# Side-chain swaps in a minibinder against a YecA family protein

The target, a YecA family protein from Stenotrophomonas or possibly one domain of it, has the sequence: MALIALDDPRWAELQHAYGAADDIPELLANISIPKNERSEDDPIEDTWHELWSSLCHQGDVYSASFAAVPHIVNALLLQPKPLTFDFVGLPISIEMERREAGIALPDIAEPEYSEALHRLAKFAGSVVMEKHDFSTSTCLLTALALEHGNAAAAWVLAFVVSGERDEMEEAMELFRNR

The starting design, a 75-residue minibinder, has the sequence: MDELLKLINDPELVQRAIDLRDAIRNNTFEPDDAFKFLIRVSDQKDEQTRRAGLAVALELMKMQFRQFLRNKYPQ

Co-folded model of the target and the binder:
Amino acid sequence: MALIALDDPRWAELQHAYGAADDIPELLANISIPKNERSEDDPIEDTWHELWSSLCHQGDVYSASFAAVPHIVNALLLQPKPLTFDFVGLPISIEMERREAGIALPDIAEPEYSEALHRLAKFAGSVVMEKHDFSTSTCLLTALALEHGNAAAAWVLAFVVSGERDEMEEAMELFRNR
Amino acid sequence: MDELLKLINDPELVQRAIDLRDAIRNNTFEPDDAFKFLIRVSDQKDEQTRRAGLAVALELMKMQFRQFLRNKYPQ
Repeated sequence: MALIALDDPRWAELQHAYGAADDIPELLANISIPKNERSEDDPIEDTWHELWSSLCHQGDVYSASFAAVPHIVNALLLQPKPLTFDFVGLPISIEMERREAGIALPDIAEPEYSEALHRLAKFAGSVVMEKHDFSTSTCLLTALALEHGNAAAAWVLAFVVSGERDEMEEAMELFRNR
Repeated sequence: MDELLKLINDPELVQRAIDLRDAIRNNTFEPDDAFKFLIRVSDQKDEQTRRAGLAVALELMKMQFRQFLRNKYPQ
């Protein structure tokens, strides 16, 4: 197993948007904290803000981004419901942007990256029929589209994630009445 | 996106794409304008313009999703 573990010194050799990635393992450990064990002074949203900003900065992705994906997926698989958008949203965004950047899978230092995306897609399929908020349900559909190699569908679904349900429904009504 | 716009032989469609890009950047994007853009693309008889318009539409969708993420987690 060649997973880059959270205590691996190689994180300092990986890069994110702001430099060396030795600050990332602590953030990944933080999102793994069970909801009922989190301090009110440590809202998970602050950790997600740092992860998004570092790992998927304005559409750019980095060597640390790919190394983070297996850990994000592992943390997701341990979370109680309801699901939080970011656990699905960040991995799929990293993969979509990897493809946009033309970064080949053999050039990724993290050997478990592709298998992690496959595990994410299998998880998405297992929960997609359950009740979720709009952004989460649409992100699950996006993960499924990526598993099937349909990048165009994935981006269209990501566009739908970017809207609110009422806004999208309203636009569809105007389209129908044009 | 700029190179794709050069392939579009409908000046009004080009201007609409530019307006949508600006709306995305300024957080004034409205979904119905995107649908109107797609309708005009689908109505194009010129195959080059239709293909370029679809590519532009996809690029705008990518831009909107990226903008949504920036708003959710300012960078």

The site is largely helical. Binder helix 4 lies along a hydrophobic surface that includes target W155, F159 and V161, beside the acidic E97 and E100. Binder helix 3 meets the target between E167 and R178, while the binder's tail reaches target W48, H49 and W52.

All structures and binding effects described here are computed rather than measured. Each step makes one swap in the binder and compares it with the baseline, the best design up to that point.

## Step 1: M61->W

Binder M61, in helix 4, rests against target V156 and F159. Set against the baseline, the M61->W variant is predicted to bind far more weakly. No reliable bound arrangement emerges, so its contacts are unknown. The rigid indole may be too large for a space that suits flexible methionine, and M61 stays.

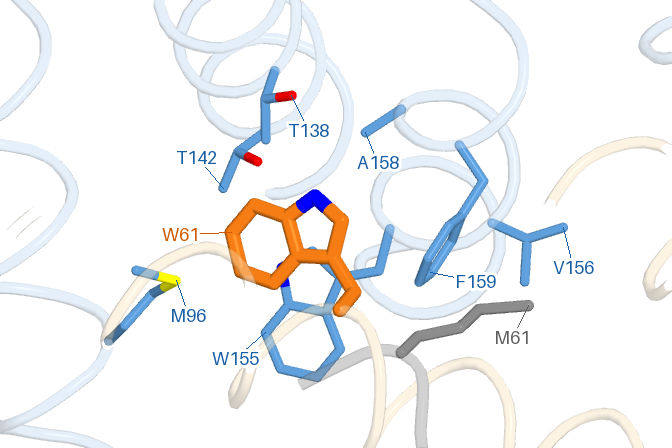
M61->W near target W155, V156 and F159, with the old side chain in gray, the new one in orange and target residues in blue. Only one of the repeated predictions is pictured each time, with dashes for its possible hydrogen bonds; the text follows the consensus of the predictions, so the two can differ.

## Step 2: K62->M

Binder K62, in helix 4, lies against target W155 and E100, forming a salt bridge with the latter. Once K62->M is made, the binder is expected to grip much more loosely. The variant cannot be placed with confidence. Methionine keeps a long side chain but lacks the charge, which suggests that the ion pair matters. K62 is retained.

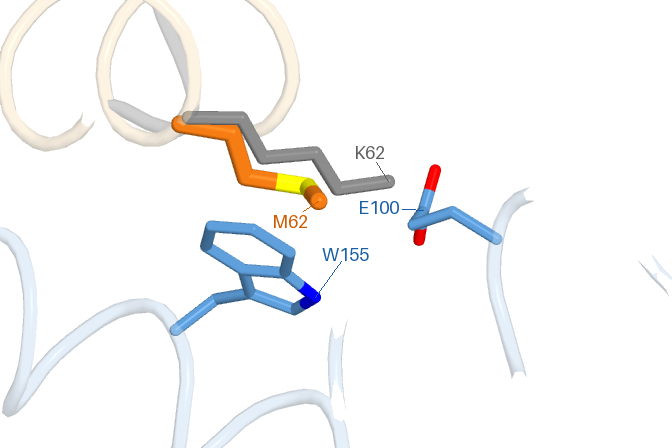
K62->M, overlaid on the earlier design's pose, beside target E100 and W155.

## Step 3: F68->L

Further along helix 4, binder F68 contacts target V161 and S162. The F68->L variant's predicted grip is far looser than before, and the swap is dropped. Its position on the target is uncertain, but the smaller, branched leucine may fail to cover the surface that the flat ring does.

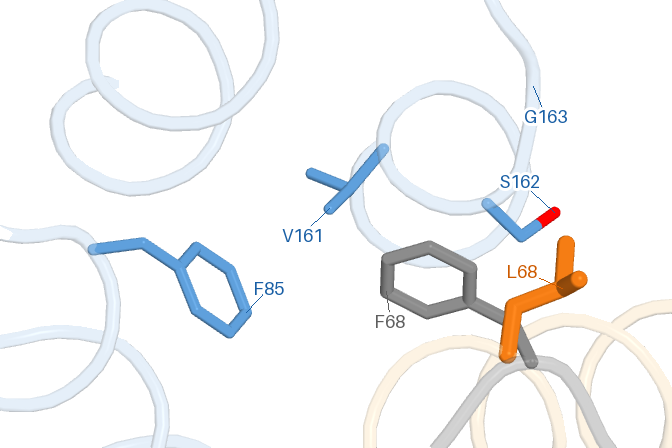
F68->L, overlaid on the earlier design's pose, with target F85, V161 and S162.

## Step 4: F65->Y

Binder F65, in helix 4, sits among target W155, A158 and V161. Carrying F65->Y, the binder improves in predicted binding and becomes the baseline. Tyrosine preserves those contacts and adds a hydrogen bond to target S93, while binder D32 eases away from target L174. Reaching a polar partner without giving up ring packing may account for the gain in this design.

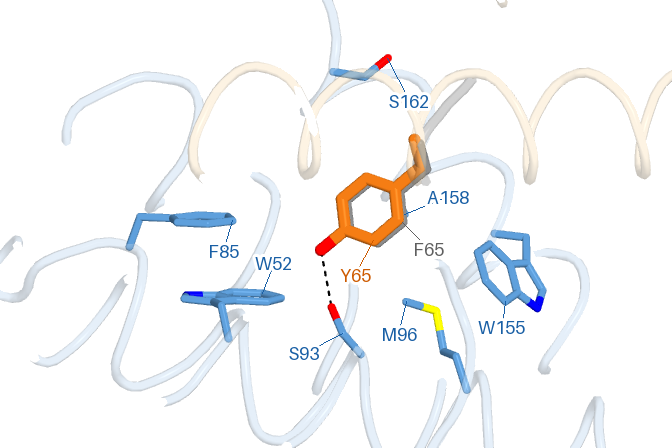
F65->Y among target S93, M96, W155 and A158.

## Step 5: Q75->M

The binder's terminal Q75 touches target S53 and H57 and hydrogen-bonds to H57. Compared with the baseline, the Q75->M variant is predicted to bind about equally. Methionine keeps both neighbours without the hydrogen bond, and binder D32 settles against target A171 and L174. A bond at the chain end may be worth little, and Q75 stays.

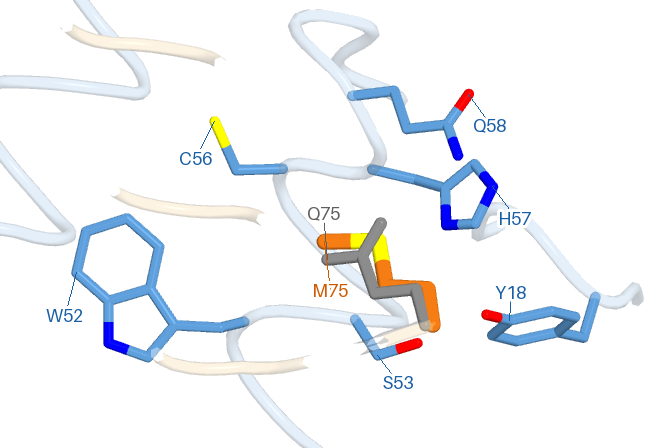
Q75->M near target W52, S53, H57 and Q58.

## Step 6: L38->M

Binder L38, in helix 3, only grazes target F175. With L38->M in place, the binder is expected to hold about as tightly as the baseline, which is kept. Methionine finds no lasting partner. Elsewhere, binder D32, A34 and F35 gain contacts while F29 and M61 lose some, changes that may offset one another.

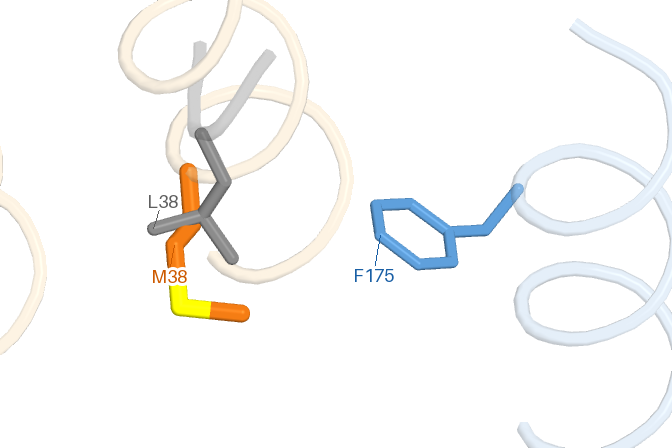
L38->M shown with target F175.

## Step 7: D32->R

Binder D32, in helix 3, makes only glancing contact with target L174. The D32->R variant's modelled grip is tighter than before, and the swap is carried forward. Arginine rests on target A171, binder A34 and F35 now reach target F159, and binder K36 reaches target L174. Replacing a negative charge with a positive one near target E170 plausibly helps, although no salt bridge appears at this step.

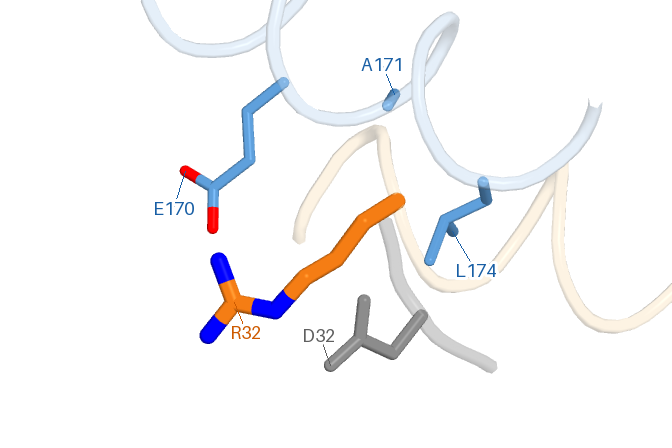
D32->R beside target E170, A171 and L174.

## Step 8: P31->F

Binder P31, early in helix 3, touches target E167 and M168. With P31->F, the binder is improved in computed binding and becomes the baseline. The ring keeps both contacts and extends to target F159, S162 and G163. This broader packing probably outweighs the loss of the contacts that binder R32, A34 and F35 have just gained.

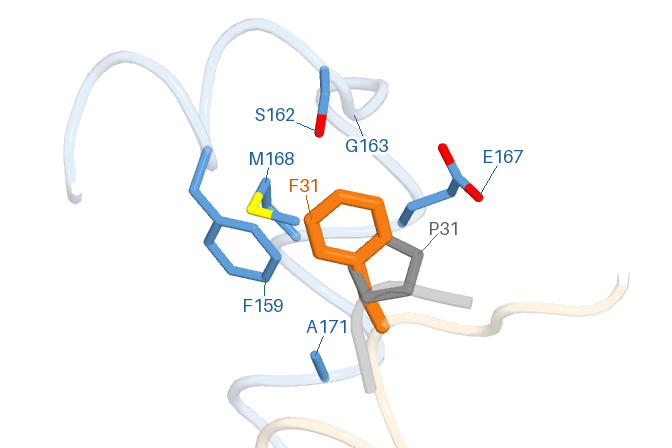
P31->F among target F159, S162, G163, E167 and M168.

## Step 9: R66->L

Binder R66, in helix 4, forms a salt bridge with target E97. Relative to the baseline, the R66->L variant is predicted to bind much more weakly. Leucine merely brushes target G59 and E97, and likely lacks both the reach and the charge that this acidic patch calls for. R66 remains.

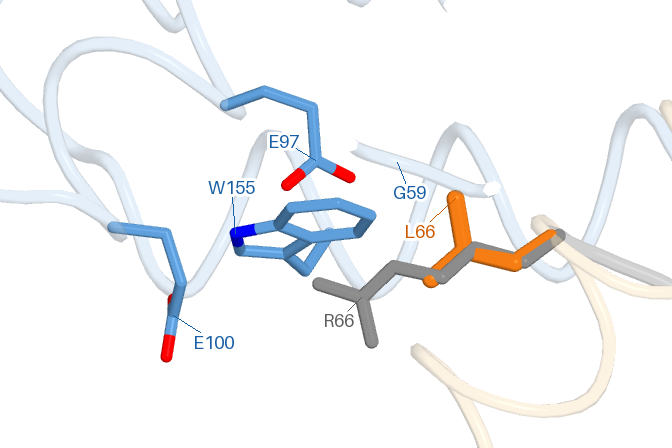
R66->L near target G59, E97 and E100.

## Step 10: Q64->Y

Binder Q64, in helix 4, leans on target F159. Once Q64->Y is made, the expected hold on the target is far looser, so the swap is discarded. Tyrosine touches target F159 and S162, but binder F31 loses target S162 and binder F68 loses target V161. The added ring may crowd an already occupied region.

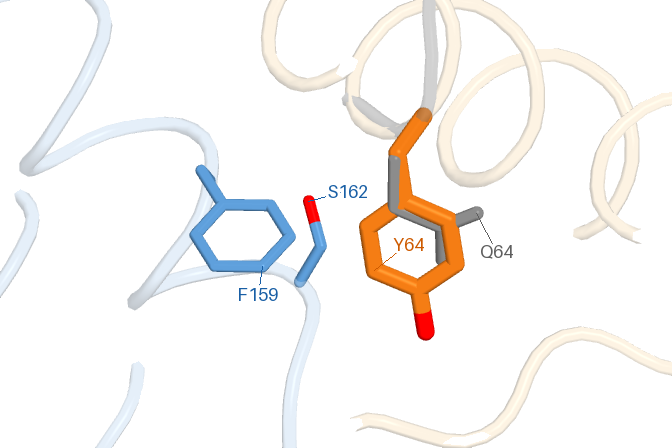
Q64->Y beside target F159 and S162.

## Step 11: K62->L

This swap puts leucine in place of binder K62, the partner of target E100 and W155. The K62->L variant's predicted grip is much looser than before, and lysine stays. As with methionine, no dependable bound structure is obtained. Both results suggest that hydrophobic bulk cannot stand in for the salt bridge.

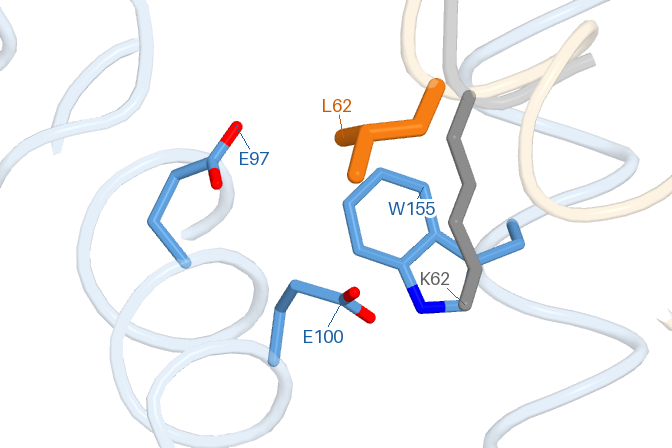
K62->L with target E97, E100 and W155.

## Step 12: R66->T

Here the small, polar threonine replaces binder R66, which pairs with target E97. Carrying R66->T, the binder is severely impaired in predicted binding, and the baseline stands. Threonine only skims target Q58, G59 and E97. Since polar and nonpolar replacements both fare badly, the likely requirement is a long, positively charged side chain.

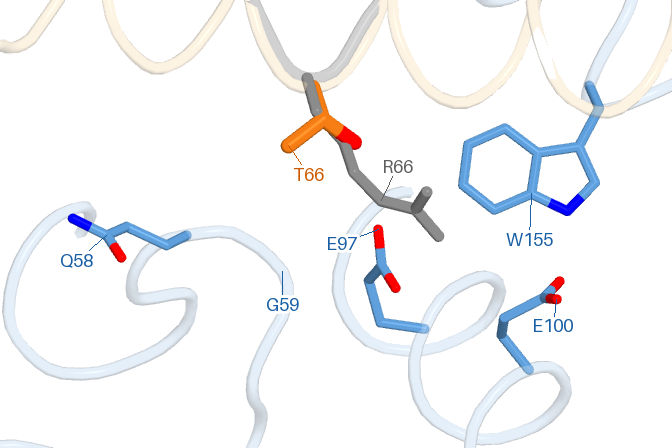
R66->T near target Q58, G59 and E97.

## Step 13: Q64->F

Phenylalanine now replaces binder Q64 next to target F159. Against the baseline, the Q64->F variant is computed to bind far more weakly, so Q64 is kept. The ring meets target F159 and S162 with no contacts lost elsewhere, leaving the drop unexplained by contacts alone. Tyrosine's similar result points to aromatic bulk or loss of the amide as the shared problem.

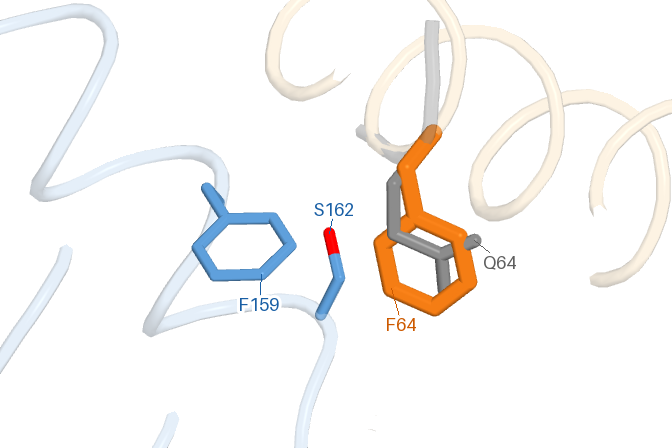
Q64->F beside target F159 and S162.

## Step 14: F35->W

Binder F35, in helix 3, lies against target A171 and F175. Once F35->W is made, the binder is expected to grip more tightly, and this variant becomes the baseline. Tryptophan contacts target F159, M168, A171 and L174 and hydrogen-bonds to the backbone of target E167. Binder R32 gains target E170, while binder K36 loses target L174 and binder S42 loses a hydrogen bond to target R178. The indole's larger face and NH donor probably more than repay those losses.

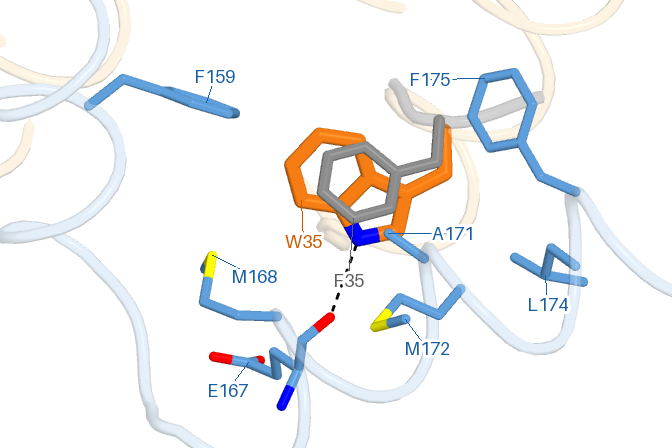
F35->W among target F159, E167, M168, A171, L174 and F175.

## Step 15: M63->A

Binder M63, in helix 4, has no persistent contact with the target. The M63->A variant's predicted grip is about the same as before, and the baseline is unchanged. Alanine finds no partner either, suggesting that this position contributes little to the interface.

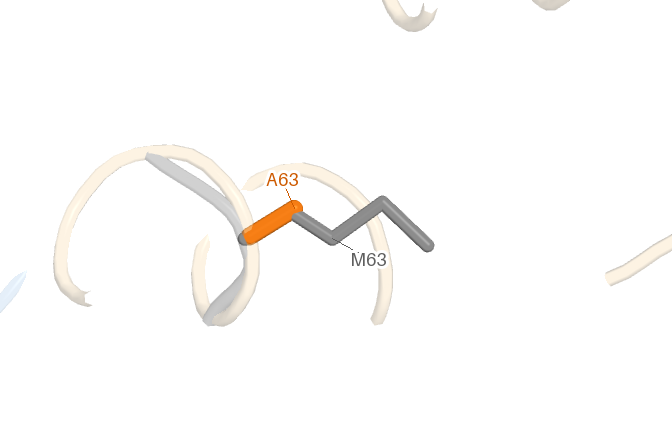
M63->A, with no target residue close enough to be drawn.

## Step 16: I39->Q

Binder I39, in helix 3, nestles against target L174, F175 and R178. Carrying I39->Q, the binder is impaired in modelled binding, so isoleucine stays. Glutamine retains target F175 and R178 but loses L174, and binder R32 parts from target E170. A polar amide is probably a poorer match for this largely nonpolar surface.

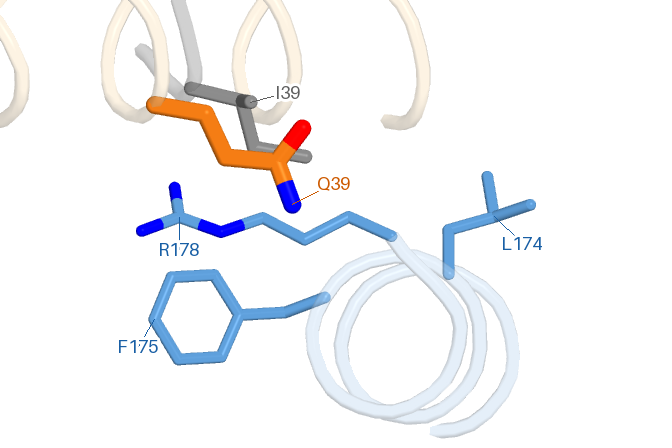
I39->Q beside target L174, F175 and R178.

## Step 17: F31->Y

Binder F31 touches target F159, S162, G163, E167 and M168. Compared with the baseline, the F31->Y variant is predicted to bind more weakly and is set aside. Tyrosine keeps these contacts and adds hydrogen bonds to target S162 and the backbone of F159 and G163, while binder F68 loses target V161. The new bonds may not repay the cost of stripping water from the hydroxyl and disturbing nearby packing.

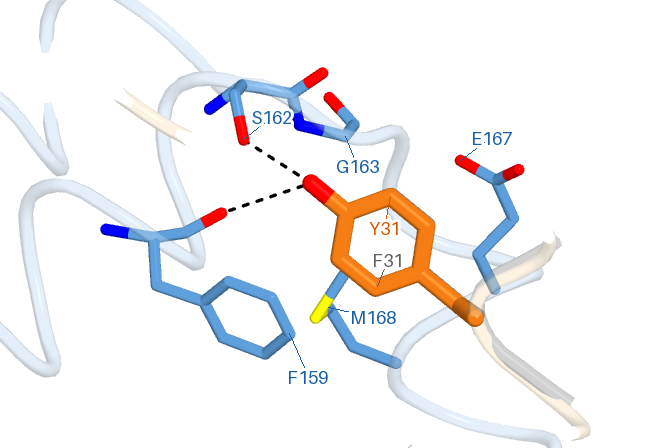
F31->Y among target F159, S162, G163, E167 and M168.

## Step 18: Y65->F

Binder Y65 now hydrogen-bonds to target S93 and touches A158, and this swap restores the original residue. With Y65->F made, the binder is expected to hold about as tightly as the baseline, so Y65 remains. Phenylalanine gives up the bond but contacts target M96, W155, A158 and V161. That packing may compensate, and tyrosine's advantage in step 4 seems to depend on the surrounding design.

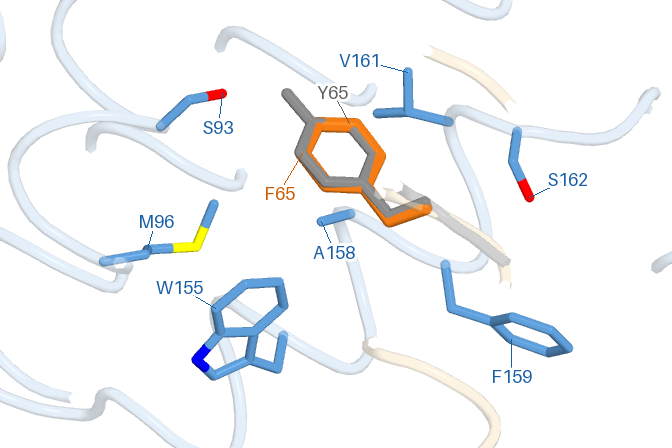
Y65->F among target S93, M96, W155, A158 and V161.

## The resulting design: P31->F/D32->R/F35->W/F65->Y

The best design overall has the sequence: MDELLKLINDPELVQRAIDLRDAIRNNTFEFRDAWKFLIRVSDQKDEQTRRAGLAVALELMKMQYRQFLRNKYPQ

It is predicted to bind far better than the starting design, and its interface is modelled with confidence. That model includes salt bridges from binder R32 to target E170 and from binder D43 to target R178.

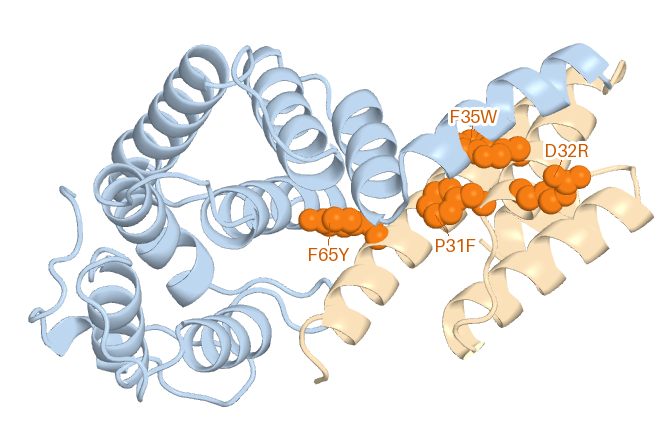
The whole final complex, with the target in pale blue, the binder in pale orange and side chains that differ from the start as orange spheres.

## What the target wants from a binder

On binder helix 3, the predictions favor broad hydrophobic coverage: phenylalanine at 31 and tryptophan at 35 against target F159 and M168, and isoleucine at 39 against target L174 and F175. They also prefer arginine to aspartate at binder position 32, near target E170.

On binder helix 4, they favor long, positive side chains at 62 and 66, paired with target E100 and E97 respectively. Binder M61, Q64 and F68 are best retained, and either tyrosine or phenylalanine serves at 65 in the final context. Binder L69 and Y73 contact the surface around target W52, but their importance is untested, while the swaps at binder positions 38, 63 and 75 make little predicted difference.

Within the binder, the predictions argue against neutral residues at 62 or 66, tryptophan at 61, aromatic rings at 64, leucine at 68, and added polarity at 31 or 39, even where it brings new hydrogen bonds.